# Fitting a two-helix minibinder to a Sel1 repeat protein

How do you grip a surface where aromatic rings sit among lysines, arginines and small polar side chains? Rings tend to suit nonpolar company, while charged and polar groups need partners to replace the water they lose. This site on a Sel1 repeat family protein from Alphaproteobacteria poses both problems to a 67-residue minibinder.

Target sequence: MKFLALITVLFILPAHPGIARNHTYVHEELSKSEQHYKIATRAYRTGDYATALMYLRSLAKQNHKKAQGTLGWMYEAGKGVQRDYIMAFVWYDVAVANGHKKAHRNRNSAESKLDEDELKKAQALSKRCLEKPANCPEYSD

Starting binder: SEEELDKILDAISARLATQVKAIYKRLRQIAAEGPEGGHAEEAAALEARLAELEAQQDVVFLISELS

Predicted starting complex, target first:
């Protein structure tokens, strides 16, 4: 929808200088990772959690900070995957460390659902996943 | 403004997390007591309330992260 709106604005405004005629704006392409993230969020919004999970896991392992946050939420809410508050904490913590500051409120939420032993496990696993997101496991056990 | 929305979402998220934390604590206590504890109706009510709160958390997430 936004892609079509951008194209429509281009064709409507050949004589309208200033608003939609910034060449950088018109010719800027989404990176491949941002295209995949939009696919994942659309799939999530339509309830296709299998598709969302597939894209989000790939993006999270490639260190995409918003995908890391959304993946954490899928584990916390049990969307398309068995609910796992340890993995939720891990991916939120990785996202926060990667600069996605909004994920801190979800990290605190996931933390509040862990007992002391589970929190220690989540913190240790998070450290391992921060070092190499590509090797982060799919399950806390 | 966007700053005001973020403050509102943070406050709502914090309040939801506090309520959810209390429910999980109680559900863990009930689970530790086992079936002889006689808390089946309480556990069912807590699980229903938890589902309502988690649906609100999902809405907060969608507004802030996926819009």
């Amino acid at each position: 929808m936004k892609f079509l709106a951008l194209i429509t604005v281009l064709f409507i405004l050949p004589a309208h200088p200033g608003i939609a005629r910034n060449h950088t704006y018109v010719h800027e392409e989404l990176s491949k990772s941002e295209q995949h993230y939009k696919i994942a969020t659309r799939a999530y919004r339509t309830g296709d959690y299998a598709t969302a999970l597939m894209y989000l896991r790939s993006l999270a392992k490639q260190n995409h900070k918003k995908a890391q946050g959304t993946l954490g939420w899928m584990y916390e809410a049990g969307k398309g995957v068995q609910r796992d508050y340890i993995m939720a904490f891990v991916w939120y913590d990785v996202a926060v460390a990667n600069g996605h500051k909004k994920a801190h409120r979800n990290r605190n939420s996931a933390e509040s659902k862990l007992d002391e032993d589970e929190l220690k496990k989540a913190q240790a696993l998070s450290k391992r996943c921060l070092e190499k997101p590509a090797n982060c496991p799919e399950y806390s056990d | 403004s966007e700053e005001e929305l973020d403050k509102i979402l943070d406050a709502i998220s914090a309040r939801l997390a506090t309520q959810v934390k209390a429910i999980y604590k109680r559900l863990r206590q009930i689970a530790a007591e086992g079936p002889e504890g006689g808390h089946a109706e309480e556990a069912a009510a807590l699980e229903a309330r938890l589902a309502e709160l988690e649906a609100q958390q999902d809405v907060v997430f969608l507004i802030s992260e996926l819009s």

Each design makes one or two substitutions in the parent, the best binder so far. All structures and outcomes here come from computational predictions of the interface, not from measurements.

## The second helix and its neighbors

What does Q57V, in the binder's second helix, do? It lowers predicted affinity. The parent's Gln57 rests against target Trp73, and the shorter, branched valine may lack that reach. The new complex cannot be modelled reliably, so this remains a guess.

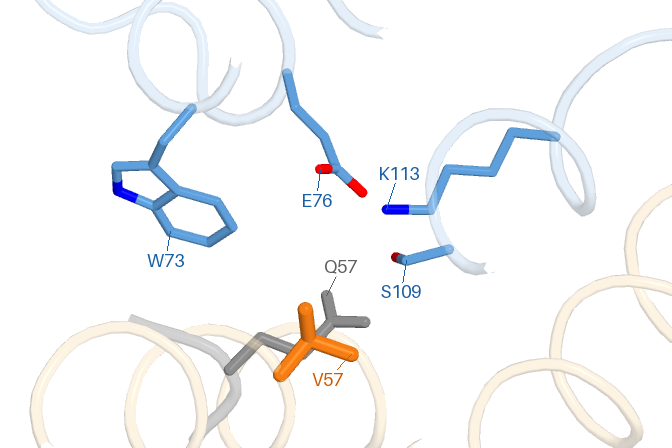
Q57V near target Trp73, Ser109 and Lys113, with the old side chain in gray, the new one in orange and target residues in blue. Each close-up shows one of several predicted models, with close polar atoms joined by dashes; the text goes by what most predictions agree on, which may be fewer bonds.

How about R28G in the first helix with E65R in the second? Predicted affinity is far lower, and the binder's placement is uncertain. In the parent, Arg28 grazes target residues 113 to 115, while Glu65 hydrogen-bonds to target His100 and lies against Lys102. Arginine could repel that lysine and glycine could loosen the helix, but their effects cannot be separated.

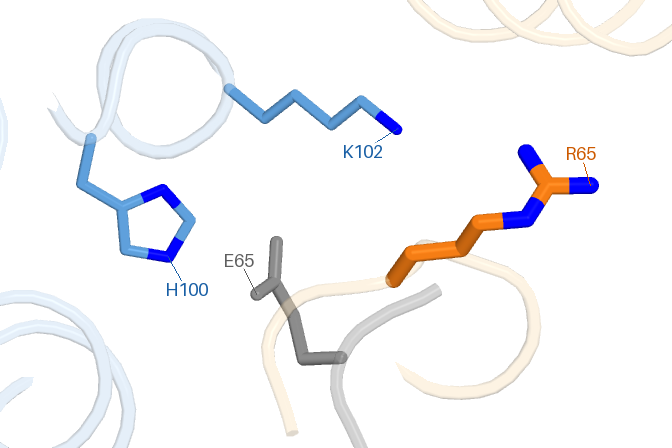
E65R beside target His100 and Lys102.

Does K21R, in the first helix, make a difference? Predicted affinity is essentially unchanged, so the parent stays. Both side chains are long and positive, and both lean on target Ser112.

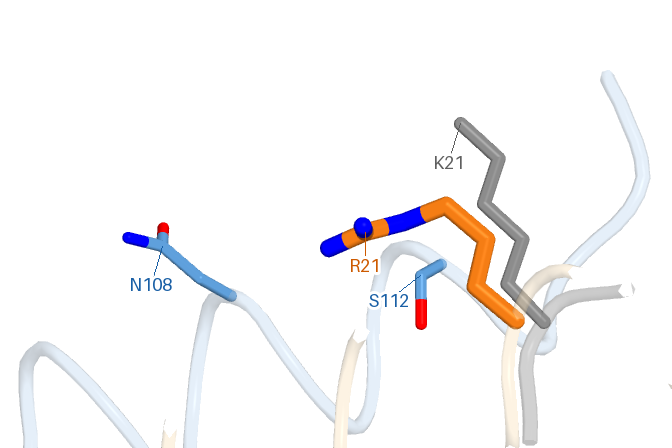
K21R with target Asn108 and Ser112.

What if E54Q and E65M remove two negative charges from the second helix? The result is lower predicted affinity, with no dependable model of the complex. Binder Glu54 only skims target Trp73 and Lys113 in the parent. Methionine cannot reproduce Glu65's hydrogen bond to target His100, a plausible cost, though either substitution could contribute.

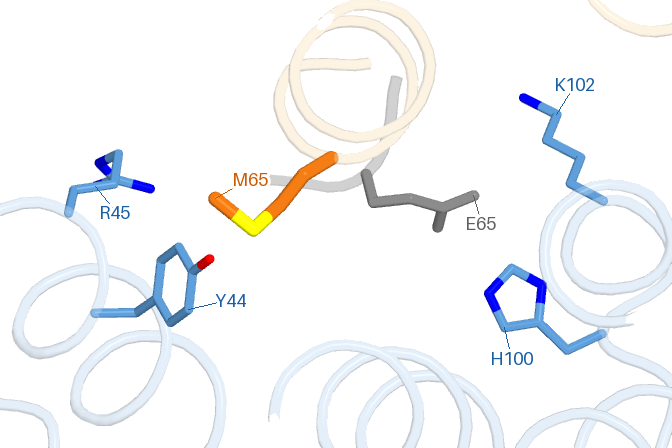
E65M with target Tyr44, Arg45, His100 and Lys102.

What comes of pairing K21F and D58A, one on each helix? Predicted affinity is higher, and both enter the parent. Phe21 keeps the contact with target Ser112. Ala58 gives up aspartate's hydrogen bonds to target Tyr44 and Trp73 but still sits against the tryptophan, and binder Glu54 gains a salt bridge to target Lys113. Removing a charge beside an aromatic ring may outweigh the lost bonds, although neither substitution can take sole credit.

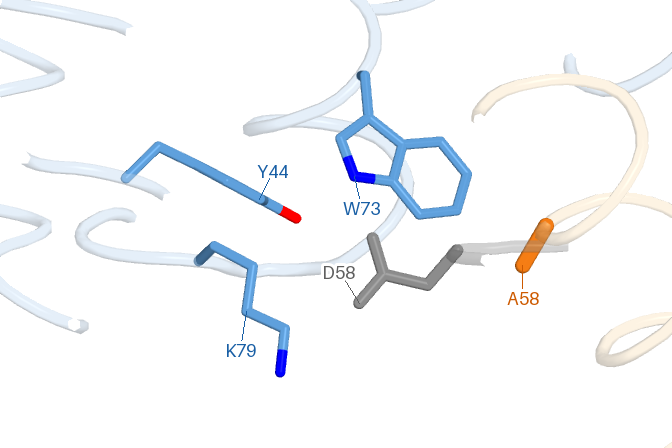
D58A next to target Tyr44, Trp73 and Lys79.

## The binder's C-terminal end

How does E65I fare? Predicted affinity comes out lower. Isoleucine loses the hydrogen bond to target His100 and merely brushes Tyr37 and Thr70, while binder Leu66 slips off target Tyr44. This suggests that position 65 needs a side chain able to reach and bond with the histidine.

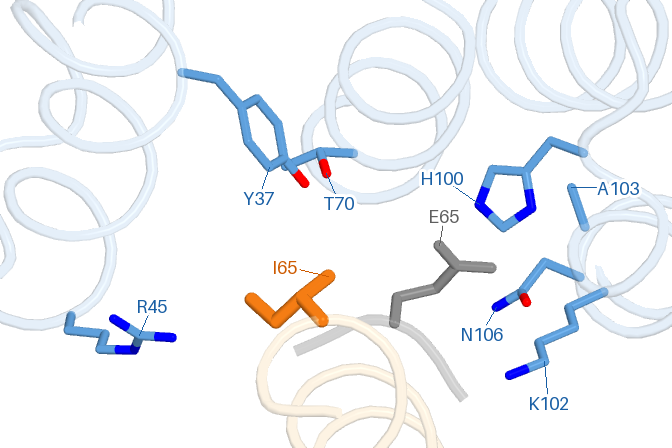
E65I among target Tyr37, Thr70, His100 and Lys102.

And L62Y, one turn back along the helix? This design has higher predicted affinity and becomes the parent. Leu62 has no consistent partner by this stage, whereas tyrosine lightly touches target Arg45. Aromatic rings can pair favorably with arginine's positive charge, but so faint a contact is only a tentative explanation.

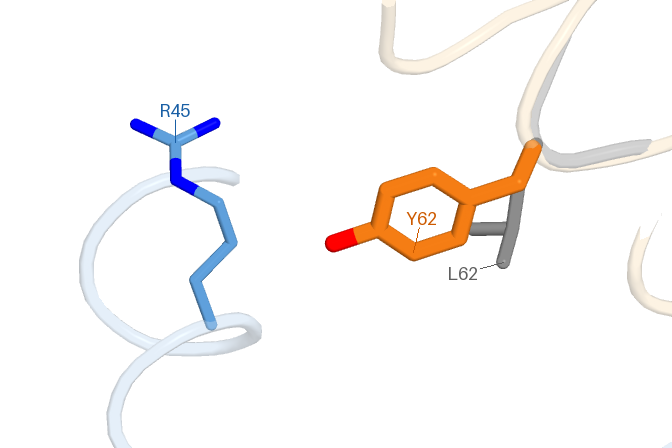
L62Y beside target Arg45.

## Around the target's Tyr85 and Trp73

What happens when Y24F removes a hydroxyl from the first helix? Predicted affinity is higher, and Phe24 is carried forward. The hydrogen bond to target Tyr85 gives way to packing against that residue, and contact with target Lys113 persists. Binder Val20 and Glu54 lose their packing against target Ser112 and Lys113, respectively. The ring seems more useful here than the hydroxyl.

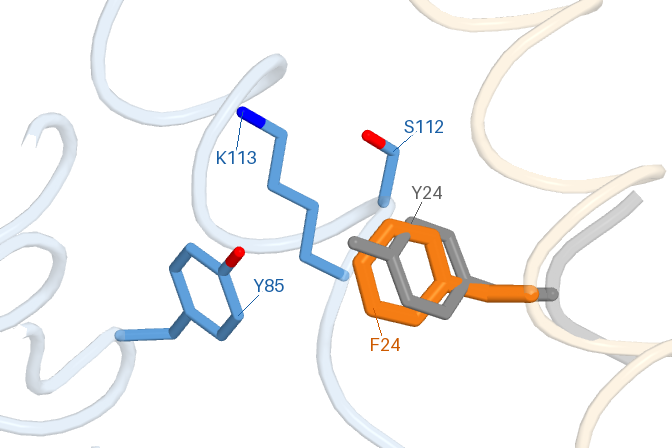
Y24F with target Tyr85, Ser112 and Lys113.

What about F61V, in the second helix? It gives lower predicted affinity. Phe61 spans target Thr70, Trp73 and Asn106, and valine keeps only the last two. New contacts elsewhere, including binder Glu65 against target Gly69, apparently do not make up for the missing ring.

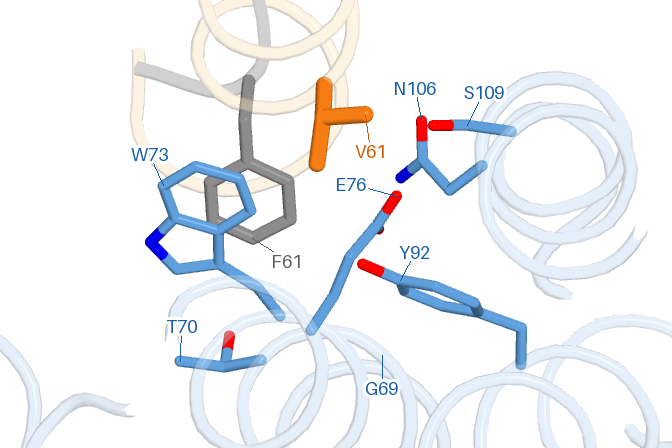
F61V among target Gly69, Thr70, Trp73 and Asn106.

How does the first helix take the charge reversal R28D? Predicted affinity is much lower. In this parent, Arg28 hydrogen-bonds to the backbone of target Lys113 and lies along Asp115. Aspartate finds no lasting contact, probably because it is short, cannot donate that bond and shares Asp115's charge.

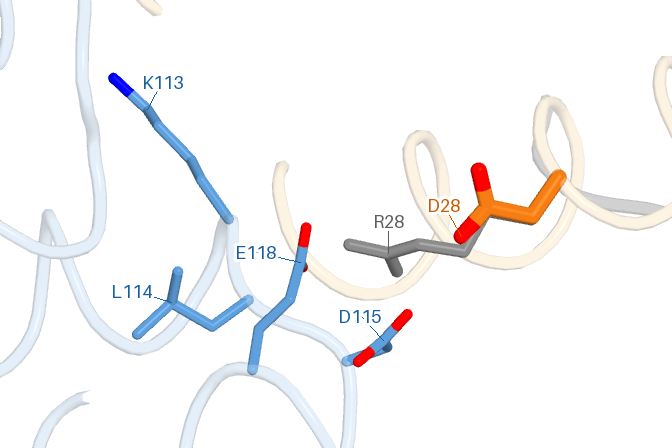
R28D near target Lys113, Leu114, Asp115 and Glu118.

What does a longer side chain do in the second helix, with A58M? Predicted affinity drops below the parent's. Methionine meets target Trp73 just as alanine does, and binder Glu54 regains packing against target Lys113. These contacts do not explain the loss.

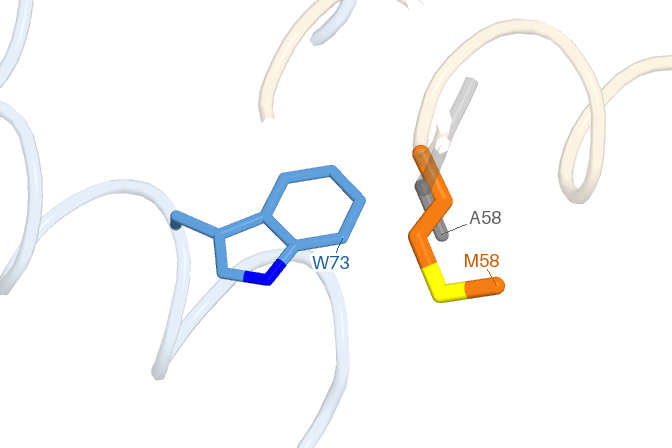
A58M against target Trp73.

## Beside the target's Tyr44

Does L66D, at the binder's next-to-last residue, matter? Yes, predicted affinity is lower. Leu66 nestles against target Thr41 and Tyr44, and a backbone hydrogen bond links it to Arg45. Aspartate holds none of these, and binder Phe61 loses target Thr70, although the first helix picks up contacts with target Asn108 and Ser112. A nonpolar side chain seems to anchor this end.

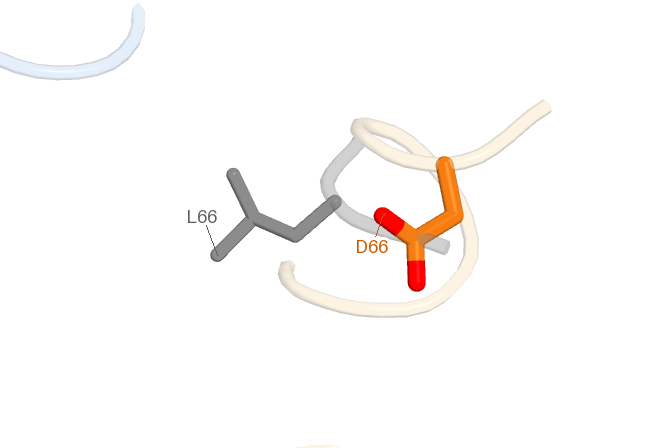
L66D, with the old binder laid onto the new pose and no target residue close enough to draw.

What if A58Y puts a ring on the second helix? Predicted affinity is lower here too. Tyrosine touches target Trp73, as alanine does, and adds no partner. With methionine also trailing alanine, a small residue may simply let this helix sit more comfortably against the tryptophan.

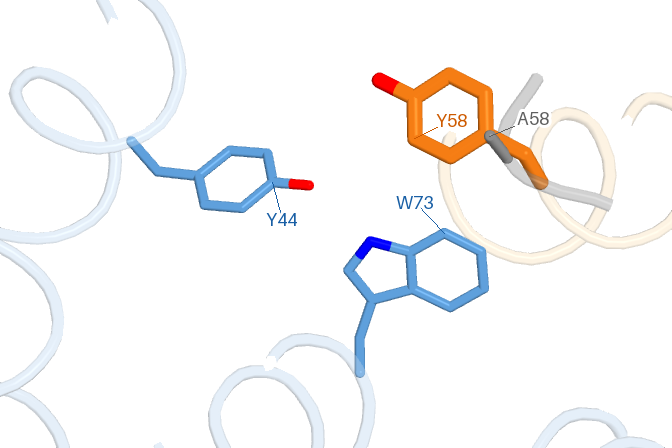
A58Y beside target Tyr44 and Trp73.

## Across both helices

How do F24M and E65T behave together, one on each helix? Predicted affinity is far lower. Met24 keeps target Lys113 but loses Tyr85, while Thr65 trades the hydrogen bond to target His100 for glancing contacts with it, Tyr37 and Asn106. The first helix gains contacts elsewhere, but either loss could outweigh them.

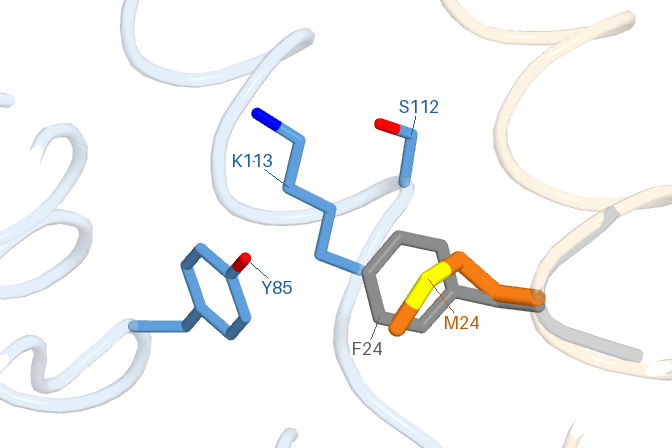
F24M with target Tyr85, Ser112 and Lys113.

Suppose the second helix gains one ring and gives up another, with E54Y and F61Q? The design has much lower predicted affinity. Tyr54 still touches target Lys113 but cannot form the salt bridge, and Gln61 lets go of target Thr70. Binder Phe24, Glu65 and Leu66 each lose an interaction too. Despite new contacts around target Asn108 and Ser112, the pair appears to unsettle much of the interface.

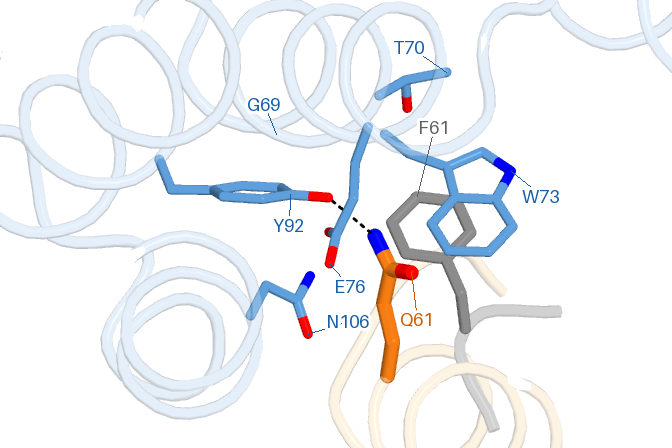
F61Q among target Thr70, Trp73 and Asn106.

And F61L alone, which keeps that position nonpolar? Predicted affinity is again far lower. Leucine retains target Trp73 and Asn106 and adds Arg105, but misses Thr70, and binder Gln57 loses its hydrogen bond to target Ser109. Every replacement for Phe61 loses Thr70, suggesting that the ring's shape and reach matter beyond its oiliness.

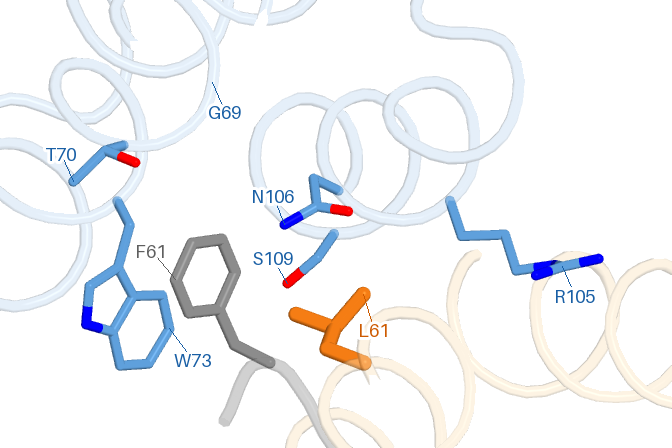
F61L with target Thr70, Trp73, Arg105 and Asn106.

What does E65T do by itself? Predicted affinity falls far below the parent's. The hydrogen bond to target His100 disappears, leaving only faint contact with Tyr37, Thr70 and Asn106. Threonine is polar but lacks glutamate's length and charge, which may be what this spot requires. This substitution could account for the earlier loss with F24M, leaving methionine's effect unresolved.

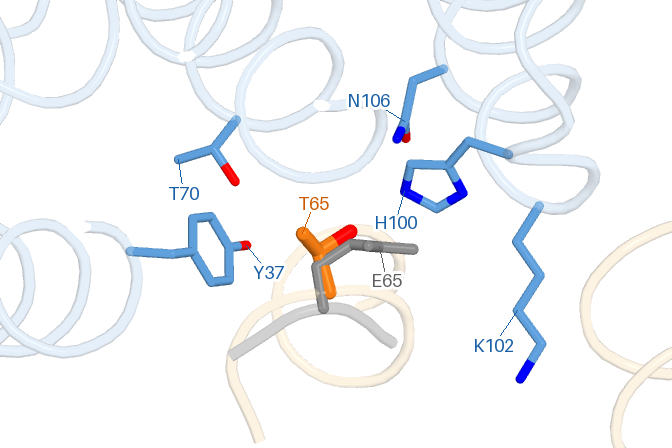
E65T near target Tyr37, Thr70, His100 and Asn106.

What follows when A17W puts a large ring midway along the first helix? Predicted affinity is higher, and the substitution is kept. Alanine hardly reaches target Asn108 and Ser112, whereas tryptophan lies across Asn108, Ser109 and Ser112. Those small side chains probably leave a shallow surface that a broad, flat ring can cover.

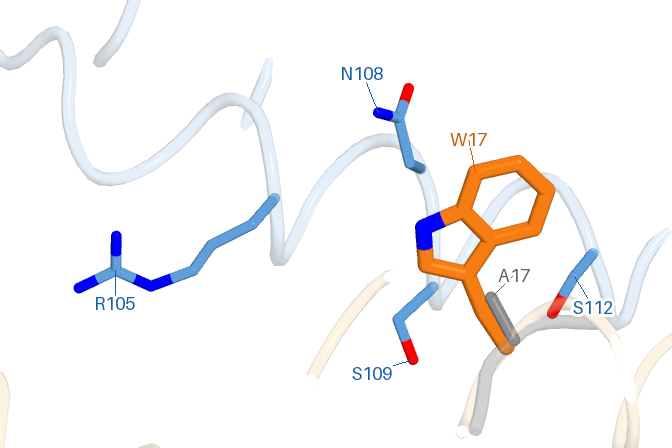
A17W with target Arg105, Asn108, Ser109 and Ser112.

## The whole interface

The best design combines A17W, K21F, Y24F, D58A and L62Y. Its predicted affinity is far higher than the starting binder's, and its interface is modelled with confidence.

Final binder: SEEELDKILDAISARLWTQVFAIFKRLRQIAAEGPEGGHAEEAAALEARLAELEAQQAVVFYISELS

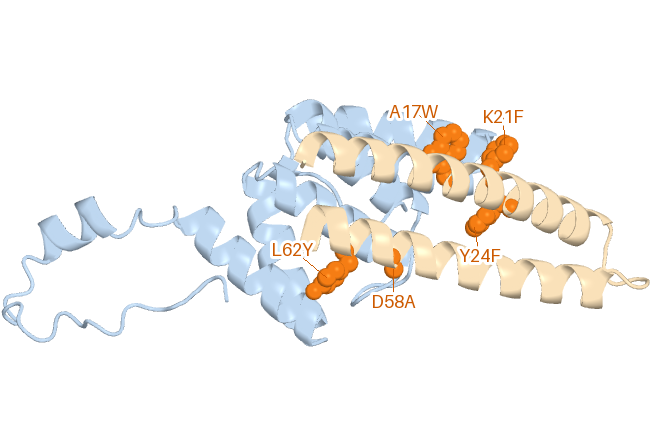
The final complex, with the target in pale blue, the binder in pale orange and side chains that differ from the start as orange spheres.

On the binder's first helix, the predictions favor a row of aromatic rings: Trp17 over target Asn108, Ser109 and Ser112, and Phe24 against target Tyr85 and Lys113. Phe21 lies between them, though its support comes only jointly with Ala58. Binder Arg28 caps the row by bonding to the target's backbone. Near the N-terminus, binder Glu2, Asp6 and Asp10 form salt bridges with target Lys102 or Arg105, but no design tests them.

On the second helix, they favor a small Ala58 against target Trp73, a Phe61 ring that reaches target Thr70, Tyr62 by target Arg45 and a nonpolar Leu66 on target Thr41 and Tyr44. Long polar side chains complete the fit: Glu54 for target Lys113, Gln57 for target Ser109 and Lys113, and Glu65 for target His100. The predictions argue against bulk at binder position 58, aspartate at 28 or 66, valine at 57, and giving up either the ring at 61 or the glutamate at 65.